Mutations in an antibody Fv designed against tRNA 2-thiouridine synthesizing protein A

Target, tRNA 2-thiouridine synthesizing protein A from Pseudomonadota: MDPDLEVDALGLLCPLPVLRLRKRMQSLPKGARVDLLADDPAAHVDVPHFCAEAGHEFLGVEGHRFALRKG

Starting Fv: VH: EVQLLESGPGLVKPSQTLSLTCTVSGGFINADRFYWSWIRQHPGKGLEWIGYIRPGIKTYYNPSLKSRVAMSVDTSKNQFSLTLSSVTAADTAVYYCARDGSSINLGEIWGQGTLVTVSS VL: DIQMTQSPSSLSASVGDRVTIACRASQSVSEGLNWYQQKPGKAPKLLIYAADFLASGVPSRFSGSGSGTDFTLTISSVRPEDFATYFCQQLFKPPRTFGQGTKVDIK

A model of the two together, with the target as the first chain:
């Protein structure tokens, strides 16, 4: 499904993908679908932790595409 | 609350190995969501990033120190450590350990710092 | 390595003044820029992360702006506890280099 926002963070090292994600999704309403593109392997650790700490729903990852829903 | 404290000798002779330990209380060192860092500040100068360790994920060292620096984690003692070999007077600095959780909105926690002097 | 240059190296201000400190990167660091405050004998304290996010517990008179190569830290109305040295740091790629610092003194 197409997201409400796609955040391109390919080529960025952690923690920058999550920091960019936080900034870009600030204005989105609760329930918004967001995808993050990130290819630093550490994003597999960072994105679920960010969602847990921020109260977002982590929906999964396919390749370099991390899917979440703003809580 | 999480606290970090540096420990180690304050005086080291040239050519020896500097060894420092950061003891973590109120949290766990093997938490992979954090960056566990060493930073130093030379007398009257700015800050120099030494490196970080993410347990089980990645370790990065400053290339200017890479051949001389090693970092490690001791989960049984809840500590992470820095060694710097073949020291000279240029390695005299206040050494800080830090935990970075900013990406998950948990801020940054620094130790108080420890002065290491390299002198004959 | 990415060089971080702060300006000015020092400044004097009176309580209530607006203070502005600049940090320039030798290449783009995107939004990967932190600001720190350091008082004598103390560890640096994070003020701003990712260019413009205010760290928890930091007064709202502190703000950050910029992206890419040019960044600014602003103190809207300086208070006595703000006289300190300020450092920027890039976190775009290791080594996570710091600027050389800006000392803010009481006038």
């Amino acid at each position: 499904m197409d997201p409400d926002l796609e955040v391109d963070a390919l080529g960025l090292l952690c923690p920058l993908p999550v920091l960019r994600l936080r900034k870009r999704m600030q204005s989105l309403p609760k329930g918004a679908r967001v995808d993050l593109l990130a290819d630093d392997p550490a994003a597999h650790v960072d994105v679920p932790h960010f969602c847990a700490e921020a109260g977002h729903e982590f929906l999964g990852v396919e390749g370099h595409r991390f899917a979440l829903r703003k809580g | 609350e999480v606290q970090l404290l540096e420990s180690g000798p304050g005086l080291v002779k040239p050519s020896q190995t500097l060894s420092l330990t950061c003891t973590v209380s109120g949290g766990f060192i093997n938490a992979d969501r954090f960056y566990w860092s060493w930073i130093r500040q030379h007398p009257g100068k700015g800050l120099e990033w030494i490196g970080y360790i993410r347990p089980g994920i990645k370790t990065y060292y400053n290339p200017s120190l890479k051949s001389r620096v090693a970092m490690s984690v001791d989960t049984s003692k809840n500590q992470f450590s820095l060694t710097l070999s073949s020291v000279t007077a240029a390695d005299t600095a206040v050494y800080y350990c830090a935990r970075d959780g900013s990406s998950i909105n948990l801020g940054e926690i620094w130790g108080q710092g420890t002065l290491v002097t390299v002198s004959s | 390595d990415i060089q971080m240059t702060q300006s000015p190296s020092s400044l004097s201000a009176s309580v209530g003044d607006r203070v502005t400190i600049a940090c320039r990167a030798s290449q783009s660091v995107s939004e990967g820029l932190n600001w720190y405050q350091q008082k004598p004998g103390k560890a640096p304290k994070l003020l701003i992360y990712a260019a413009d996010f205010l760290a928890s517990g930091v007064p709202s008179r502190f703000s950050g702006s910029g992206s890419g190569t040019d960044f600014t830290l602003t103190i809207s109305s300086v208070r006595p506890e703000d006289f300190a040295t300020y450092f920027c740091q890039q976190l775009f790629k290791p080594p996570r280099t710091f600027g050389q610092g800006t000392k803010v003194d009481i006038k």

The site comprises a target loop (Leu12 to Pro15) and two helical stretches. One presents hydrophobic Leu16, Val18 and Leu19 beside basic Arg20, Arg22 and Lys23, and the other presents Pro41, Ala42, Val45, His49 and acidic Asp46 and Glu53. Binder residues carry H: (heavy chain) or L: (light chain), and target residues have no prefix. Numbering is sequential along each chain and follows no antibody scheme.

All structures and binding outcomes here are computed, and none comes from an assay. Each candidate is compared with the parent, the best design so far, and its mutations are carried forward only if it improves on that parent.

(1) With L:Y49H, L:A50R and L:R96Y, the binder is predicted to bind far less avidly. In the parent, framework residue L:Tyr49 lies against Leu19 and hydrogen-bonds to Arg22, L:Ala50 also meets Leu19, and L:Arg96 grazes Cys14 and Pro15. The candidate cannot be placed reliably, so its contacts are unknown. A long cation at L:50 may be both crowded and repelled by this basic helix.

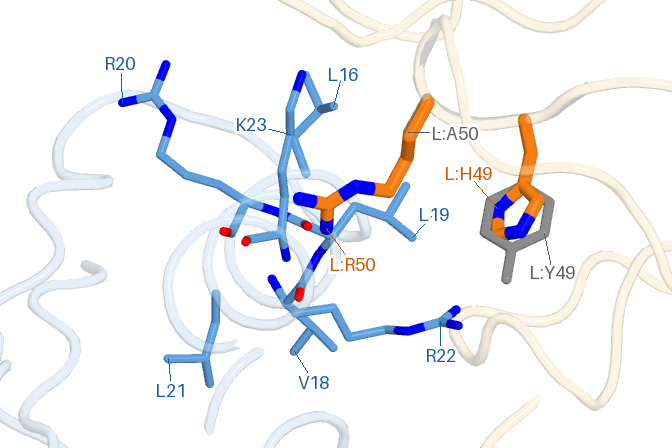
L:A50R and L:Y49H, laid onto the parent's pose near Leu19, Arg22 and Lys23, with old side chains gray, new ones orange and target residues blue. Throughout, dashed lines are the polar contacts of just the one model drawn; the text counts only contacts that most of the models share.

(2) If H:D32S, H:I57F and H:D100S are applied, predicted binding stays about flat. In CDR-H2, H:Phe57 covers Pro41, Ala42 and Val45, where isoleucine reaches only Val45. In CDR-H1, H:Ser32 gives up the aspartate's hydrogen bond to His49, while H:100 makes no lasting contact in either form. Gains and losses may cancel, and the parent stands.

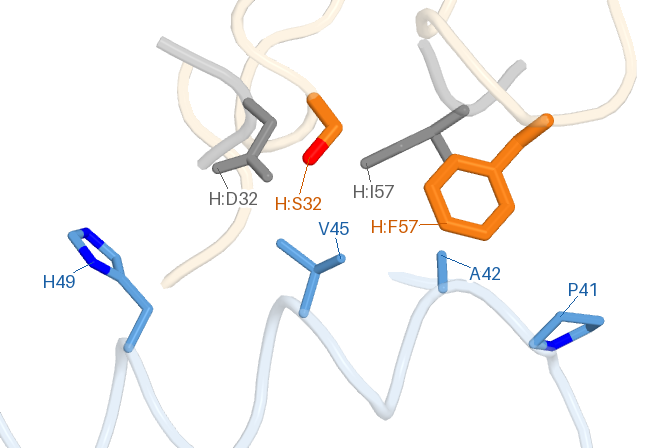
H:I57F and H:D32S with Pro41, Ala42, Val45 and His49.

(3) Bearing H:S102G, H:S103A and H:I104T, the binder is expected to bind more strongly. All three lie in CDR-H3. H:Gly102 skims Pro15 and Leu19, and H:Ala103 keeps the serine's contact with Val18 while adding a backbone hydrogen bond to Arg22. H:Thr104 only brushes Arg22 and Glu53, giving up the isoleucine's packing against His49, Phe50 and Glu53. Smaller side chains may let the loop settle better, though no single mutation can be credited. This candidate becomes the parent.

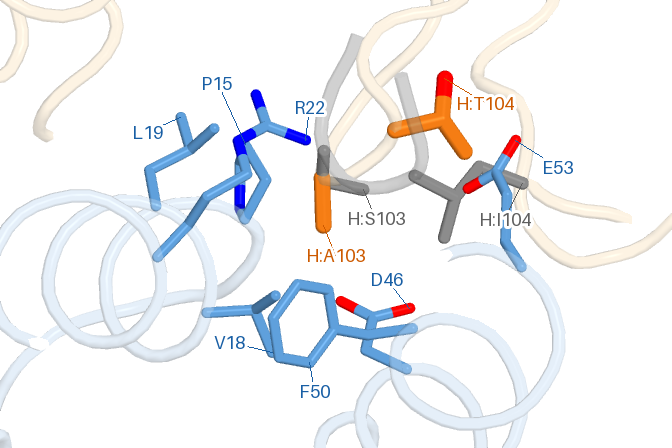
H:S103A and H:I104T with Val18, Arg22, Phe50 and Glu53.

(4) Variant H:R33A, H:Y35D, L:F92L is modelled as a severely compromised binder. H:Ala33 still meets His49, and L:Leu92 rests on Leu16, which the phenylalanine only grazes. However, H:Asp35 loses the tyrosine's packing against Pro15 and its hydrogen bond to the Cys14 backbone. Bonds from H:Asp32 to His49 and L:Ser30 to Arg20 also vanish. A carboxylate may be poorly accommodated beside this largely nonpolar loop.

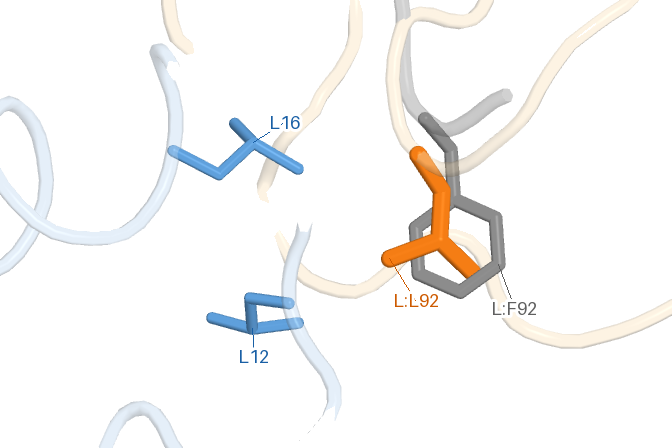
L:F92L with Leu12 and Leu16.

(5) With H:N105T, H:L106W and L:P94Y, the binder is predicted to bind much less avidly. H:Trp106 and L:Tyr94 turn glancing contacts with Glu53 and Leu13, respectively, into firm ones, while H:Thr105 remains marginal at Arg22. The bond from H:Tyr35 to Cys14 disappears. The added bulk, or the loss of a proline that stiffens CDR-L3, may disturb the fit.

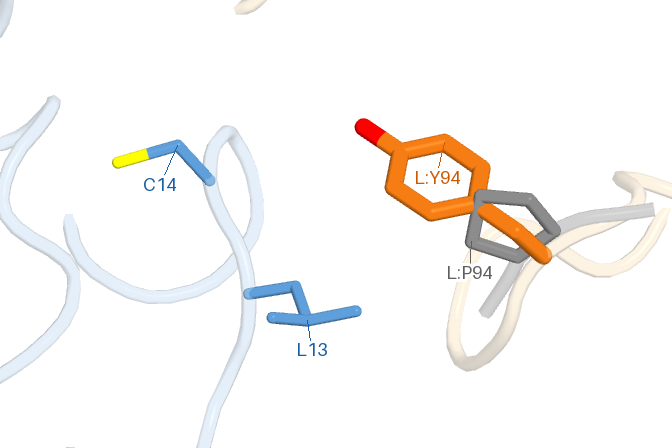
L:P94Y with Leu13 and Cys14.

(6) If H:Y35L, H:N105I and L:F53Y are applied, computed binding goes down. H:Leu35 retains only a faint contact with Cys14, while H:Ile105 presses more closely than asparagine against Arg22 and Glu53. In CDR-L2, L:Tyr53 bonds to the Lys23 backbone but loses the phenylalanine's packing against Arg22. A hydrophobic residue between opposite charges at H:105 may be a poor exchange.

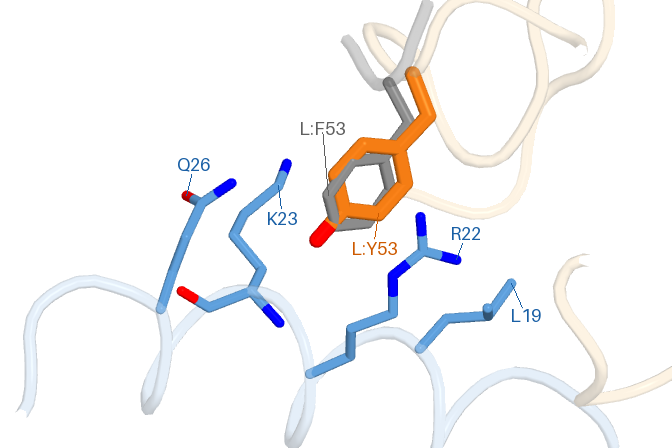
L:F53Y with Leu19, Arg22, Lys23 and Gln26.

(7) Bearing H:R33N, H:Y35K and L:L91I, the binder is expected to bind less strongly. H:Asn33 meets Val45 in place of His49, and H:Lys35 lies against Cys14 without the tyrosine's hydrogen bond. In CDR-L3, L:Ile91 keeps Pro15 and adds Leu16. Since H:Ile57 also leaves Val45, the heavy-chain mutations are the likelier cause.

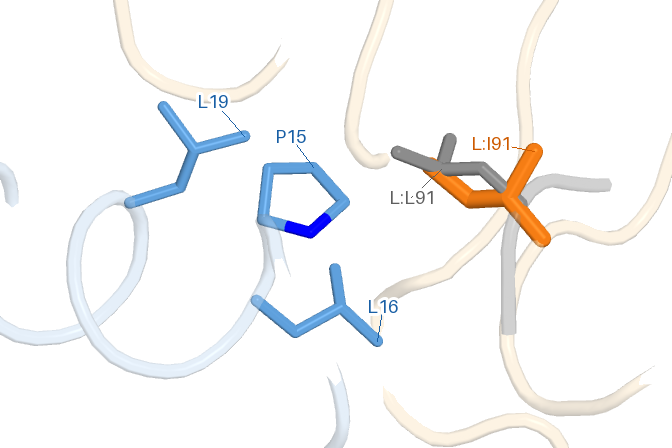
L:L91I with Pro15, Leu16 and Leu19.

(8) Variant H:Y35L, H:G102S, H:N105S is modelled as a compromised binder. H:Leu35 again gives up Pro15 and the bond to Cys14. H:Ser102 skims the same residues as glycine, and H:Ser105 gains a hydrogen bond to Arg22. That gain apparently fails to offset the losses, which include the contacts of H:Ile57 with Val45 and L:Phe53 with Arg22.

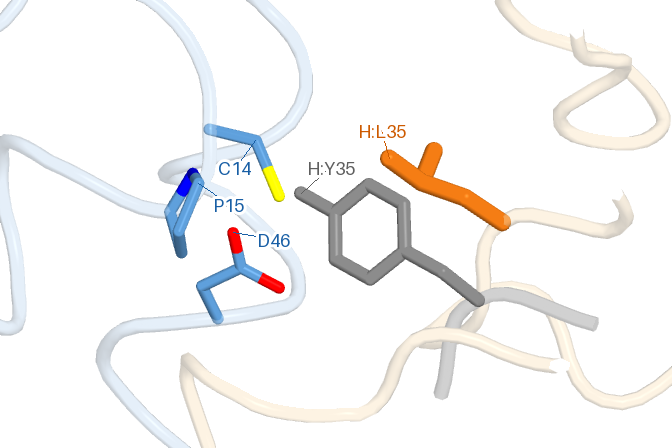
H:Y35L with Cys14, Pro15 and Asp46.

(9) With H:Y35T, H:L106V and L:Y49F, the binder is predicted to bind about as before. H:Thr35 and H:Val106 make no lasting target contact. L:Phe49 keeps Leu19 but lacks the hydroxyl that bonds to Arg22, and H:Asn105 now bonds to that arginine, perhaps compensating. Loss of H:Tyr35 can thus be tolerated, so it need not explain the earlier declines. The parent is kept.

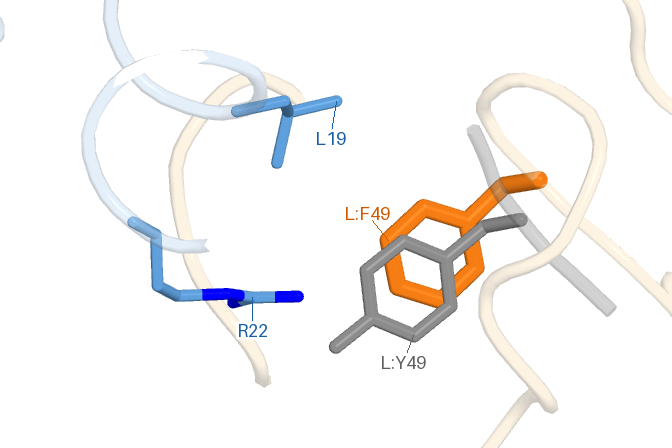
L:Y49F with Leu19 and Arg22.

(10) If H:D32E, H:N105G and L:D52L are applied, computed binding falls sharply. H:Glu32 leans on Val45 instead of bonding to His49, and H:Gly105 loses touch with the target. L:Leu52 still lies against Lys23 but cannot form the aspartate's salt bridge. Removing that countercharge from the basic helix is a plausible cost.

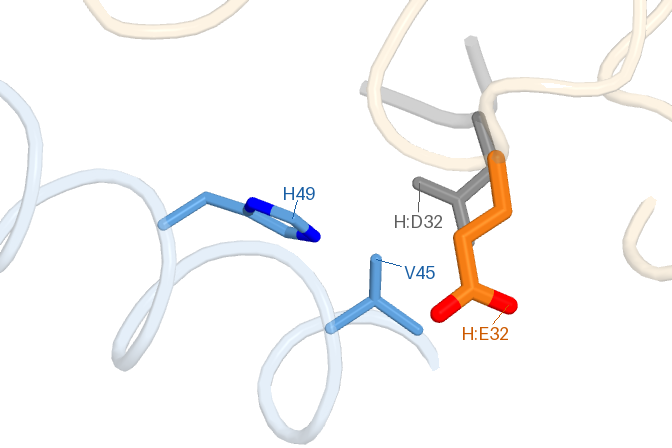
H:D32E with Val45 and His49.

(11) Bearing H:D32F, H:T104R and L:K93W, the binder is expected to bind far less strongly. H:Phe32 loses the hydrogen bond to His49 and only grazes it. H:Arg104 gains a salt bridge to Glu53, and L:Trp93 firms up a weak contact with Leu13. These contacts do not readily explain so large a drop, although the bulkier side chains may strain their loops.

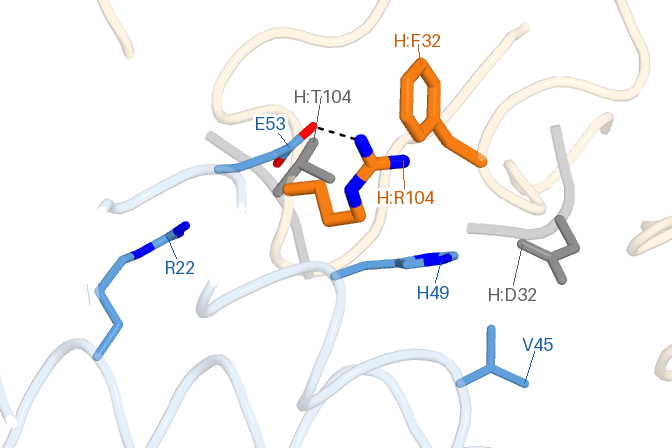
H:T104R and H:D32F with Arg22, Val45, His49 and Glu53.

(12) Variant H:D32N, L:G32N, L:D52R is modelled as a badly compromised binder. No dependable binding geometry emerges. In the parent, H:Asp32 bonds to His49, L:Gly32 lies close to Leu16, and L:Asp52 pairs with Lys23. Arginine at L:52 would turn that attraction into repulsion, and asparagine at L:32 may crowd Leu16.

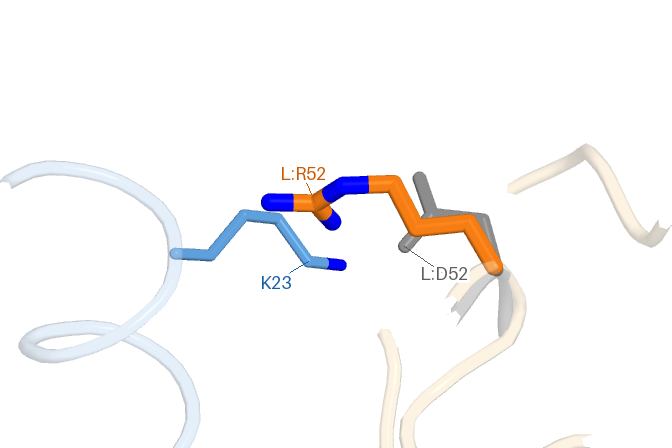
L:D52R, laid onto the parent's pose beside Lys23.

(13) With H:G102S, H:T104K and L:L91V, the binder is predicted to bind much less avidly. H:Ser102 loses the glycine's light contacts, and H:Lys104 lies against Glu53 without a salt bridge. The shorter L:Val91 lets go of Pro15 and only brushes Leu16. Lost hydrophobic packing may contribute, as may a second attempt at a long cation at H:104, near the like-charged Arg22.

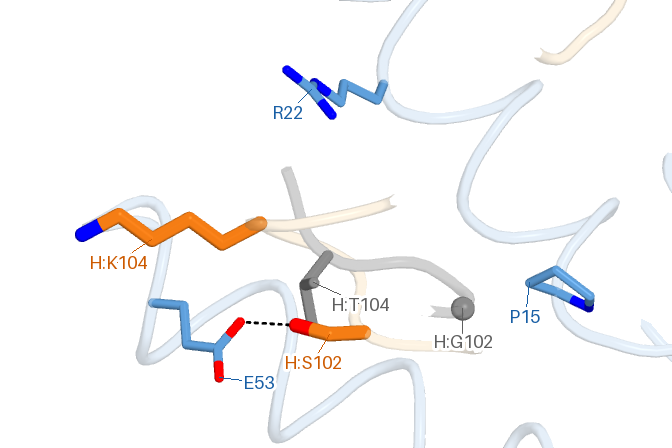
H:T104K and H:G102S with Pro15, Arg22 and Glu53.

(14) If H:I57F, L:L91I and L:F92Y are applied, predicted binding goes up. H:Phe57 again extends from Val45 across Pro41 and Ala42, L:Ile91 preserves the Pro15 contact, and L:Tyr92 settles against Leu12, which phenylalanine only grazes. L:Arg96 takes over from H:Tyr35 in bonding to the Cys14 backbone, and H:Asp32 trades His49 for Val45. Broader hydrophobic coverage probably helps, but the credit cannot be divided, and the first two mutations each appear earlier without a net gain. This candidate becomes the parent.

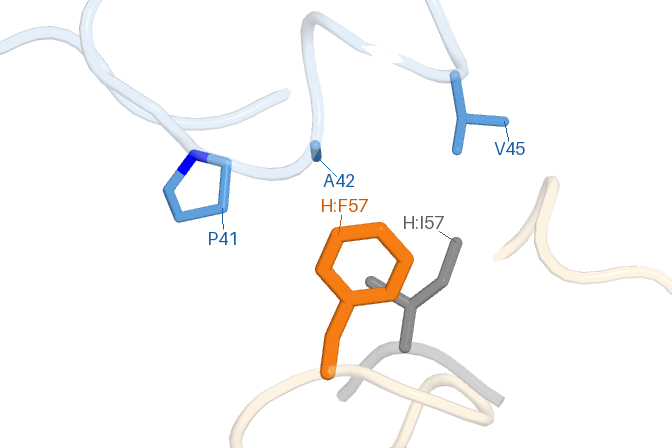
H:I57F with Pro41, Ala42 and Val45.

(15) Bearing H:G101P, L:F53Y and L:R96Y, the binder is expected to bind less strongly. H:Pro101, like the glycine, stays clear of the target. L:Tyr53 bonds to the backbone of Leu19 and Lys23 but no longer packs against Leu19, and L:Tyr96 exchanges the Cys14 bond for a slight contact with Leu13. The parent's H:Arg33 salt bridge to Glu53 and L:Ile91 contact with Pro15 also go, and these losses may outweigh the new bonds.

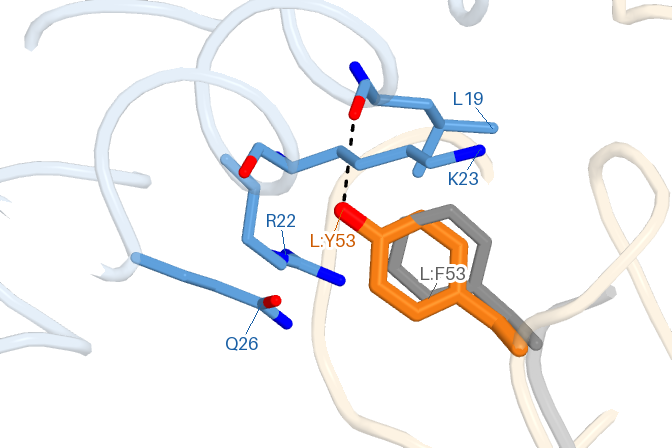
L:F53Y with Leu19, Arg22, Lys23 and Gln26.

(16) Variant H:R33S, L:Y49R, L:I91R is modelled as a weaker binder. H:Ser33 cannot reach Glu53 and only skims Val45 and His49. L:Arg49 meets Pro15 and Leu19 but loses the tyrosine's bond to Arg22, while L:Arg91 abandons Pro15. The bond from L:Arg96 to Cys14 also breaks. Added positive charge probably suits this hydrophobic and basic surface poorly.

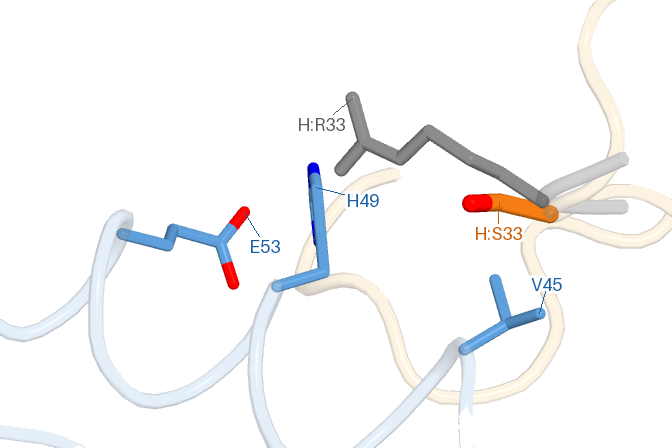
H:R33S with Val45, His49 and Glu53.

(17) With H:R33V, L:G32A and L:F53Y, the binder is predicted to bind less avidly. H:Val33 keeps His49 but forfeits the salt bridge to Glu53. L:Ala32 sits more firmly than glycine on Leu16, and L:Tyr53 shifts from Leu19 to a hydrogen bond with Gln26. L:Glu31 also loses its salt bridge to Arg20, so weaker charge pairing may underlie the decline.

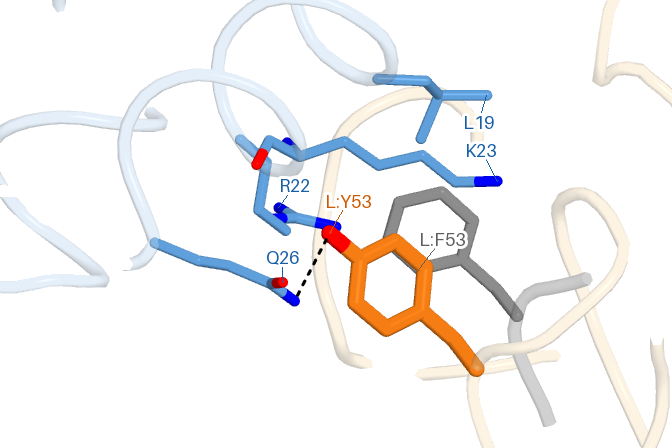
L:F53Y with Leu19, Arg22, Lys23 and Gln26.

(18) If L:G32A, L:F53Y and L:R96Y are applied, computed binding drops steeply. L:Ala32 only grazes Leu16 and Leu19, L:Tyr53 again leaves Leu19 for Gln26, and L:Tyr96 lacks the arginine's bond to Cys14. L:Glu31 parts from Arg20, and L:Tyr49 loses its bond to Arg22. Since the previous candidate shares the first two mutations, L:R96Y appears costlier than H:R33V in this setting.

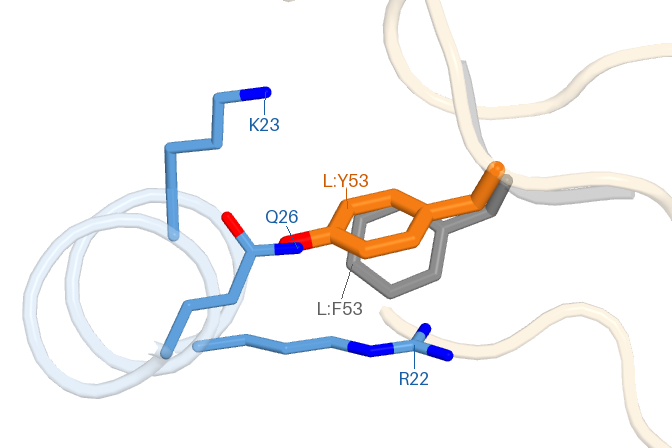
L:F53Y with Arg22, Lys23 and Gln26, the parent binder being laid onto the new pose.

The best design overall is candidate 14, which carries H:I57F, H:S102G, H:S103A, H:I104T, L:L91I and L:F92Y. It is predicted to bind far better than the starting Fv, and its interface is modelled with confidence.

Final Fv: VH: EVQLLESGPGLVKPSQTLSLTCTVSGGFINADRFYWSWIRQHPGKGLEWIGYIRPGFKTYYNPSLKSRVAMSVDTSKNQFSLTLSSVTAADTAVYYCARDGGATNLGEIWGQGTLVTVSS VL: DIQMTQSPSSLSASVGDRVTIACRASQSVSEGLNWYQQKPGKAPKLLIYAADFLASGVPSRFSGSGSGTDFTLTISSVRPEDFATYFCQQIYKPPRTFGQGTKVDIK

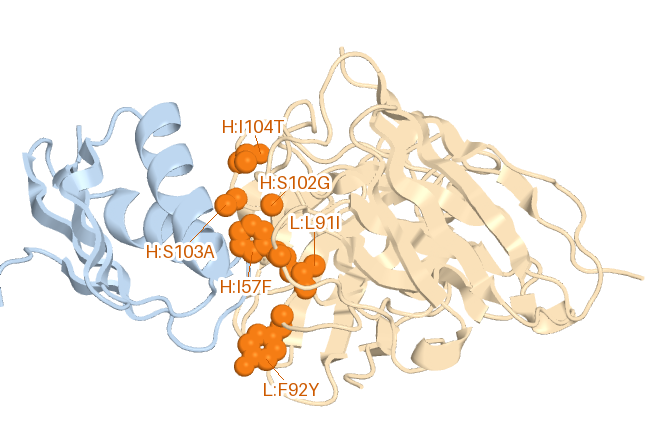
The whole final complex, with the target pale blue, the binder pale orange and side chains that differ from the start as orange spheres.

The predictions favor hydrophobic coverage flanked by matched charges, although no mutation is tested alone. The preferred set has an aromatic ring at H:57 over Pro41, Ala42 and Val45, isoleucine or leucine at L:91 on Pro15, and tyrosine at L:92 on Leu12. Leu19 is covered by an aromatic residue at L:49, alanine at L:50 and phenylalanine at L:53. CDR-H3 does best with small residues at H:102 to H:104, with H:Ala103 meeting Pro15, Val18 and Asp46.

Around this core, the models favor acidic L:Glu31 and L:Asp52 opposite Arg20 and Lys23, and basic H:Arg33 and H:Arg54 opposite Glu53 and Asp46. L:Arg96 supplies a hydrogen bond to the Cys14 backbone. H:Tyr35 and H:Asp32 are retained, but threonine and serine, respectively, appear tolerable.

The predictions weigh against new positive charges facing the basic helix, long cations at H:104, tyrosine at L:53 or L:96, enlarging L:Gly32, and replacing H:Arg33, H:Asn105 or L:Asp52. An extra hydrogen bond or salt bridge often accompanies weaker predicted binding, so each new contact is best judged against what the rest of the interface loses.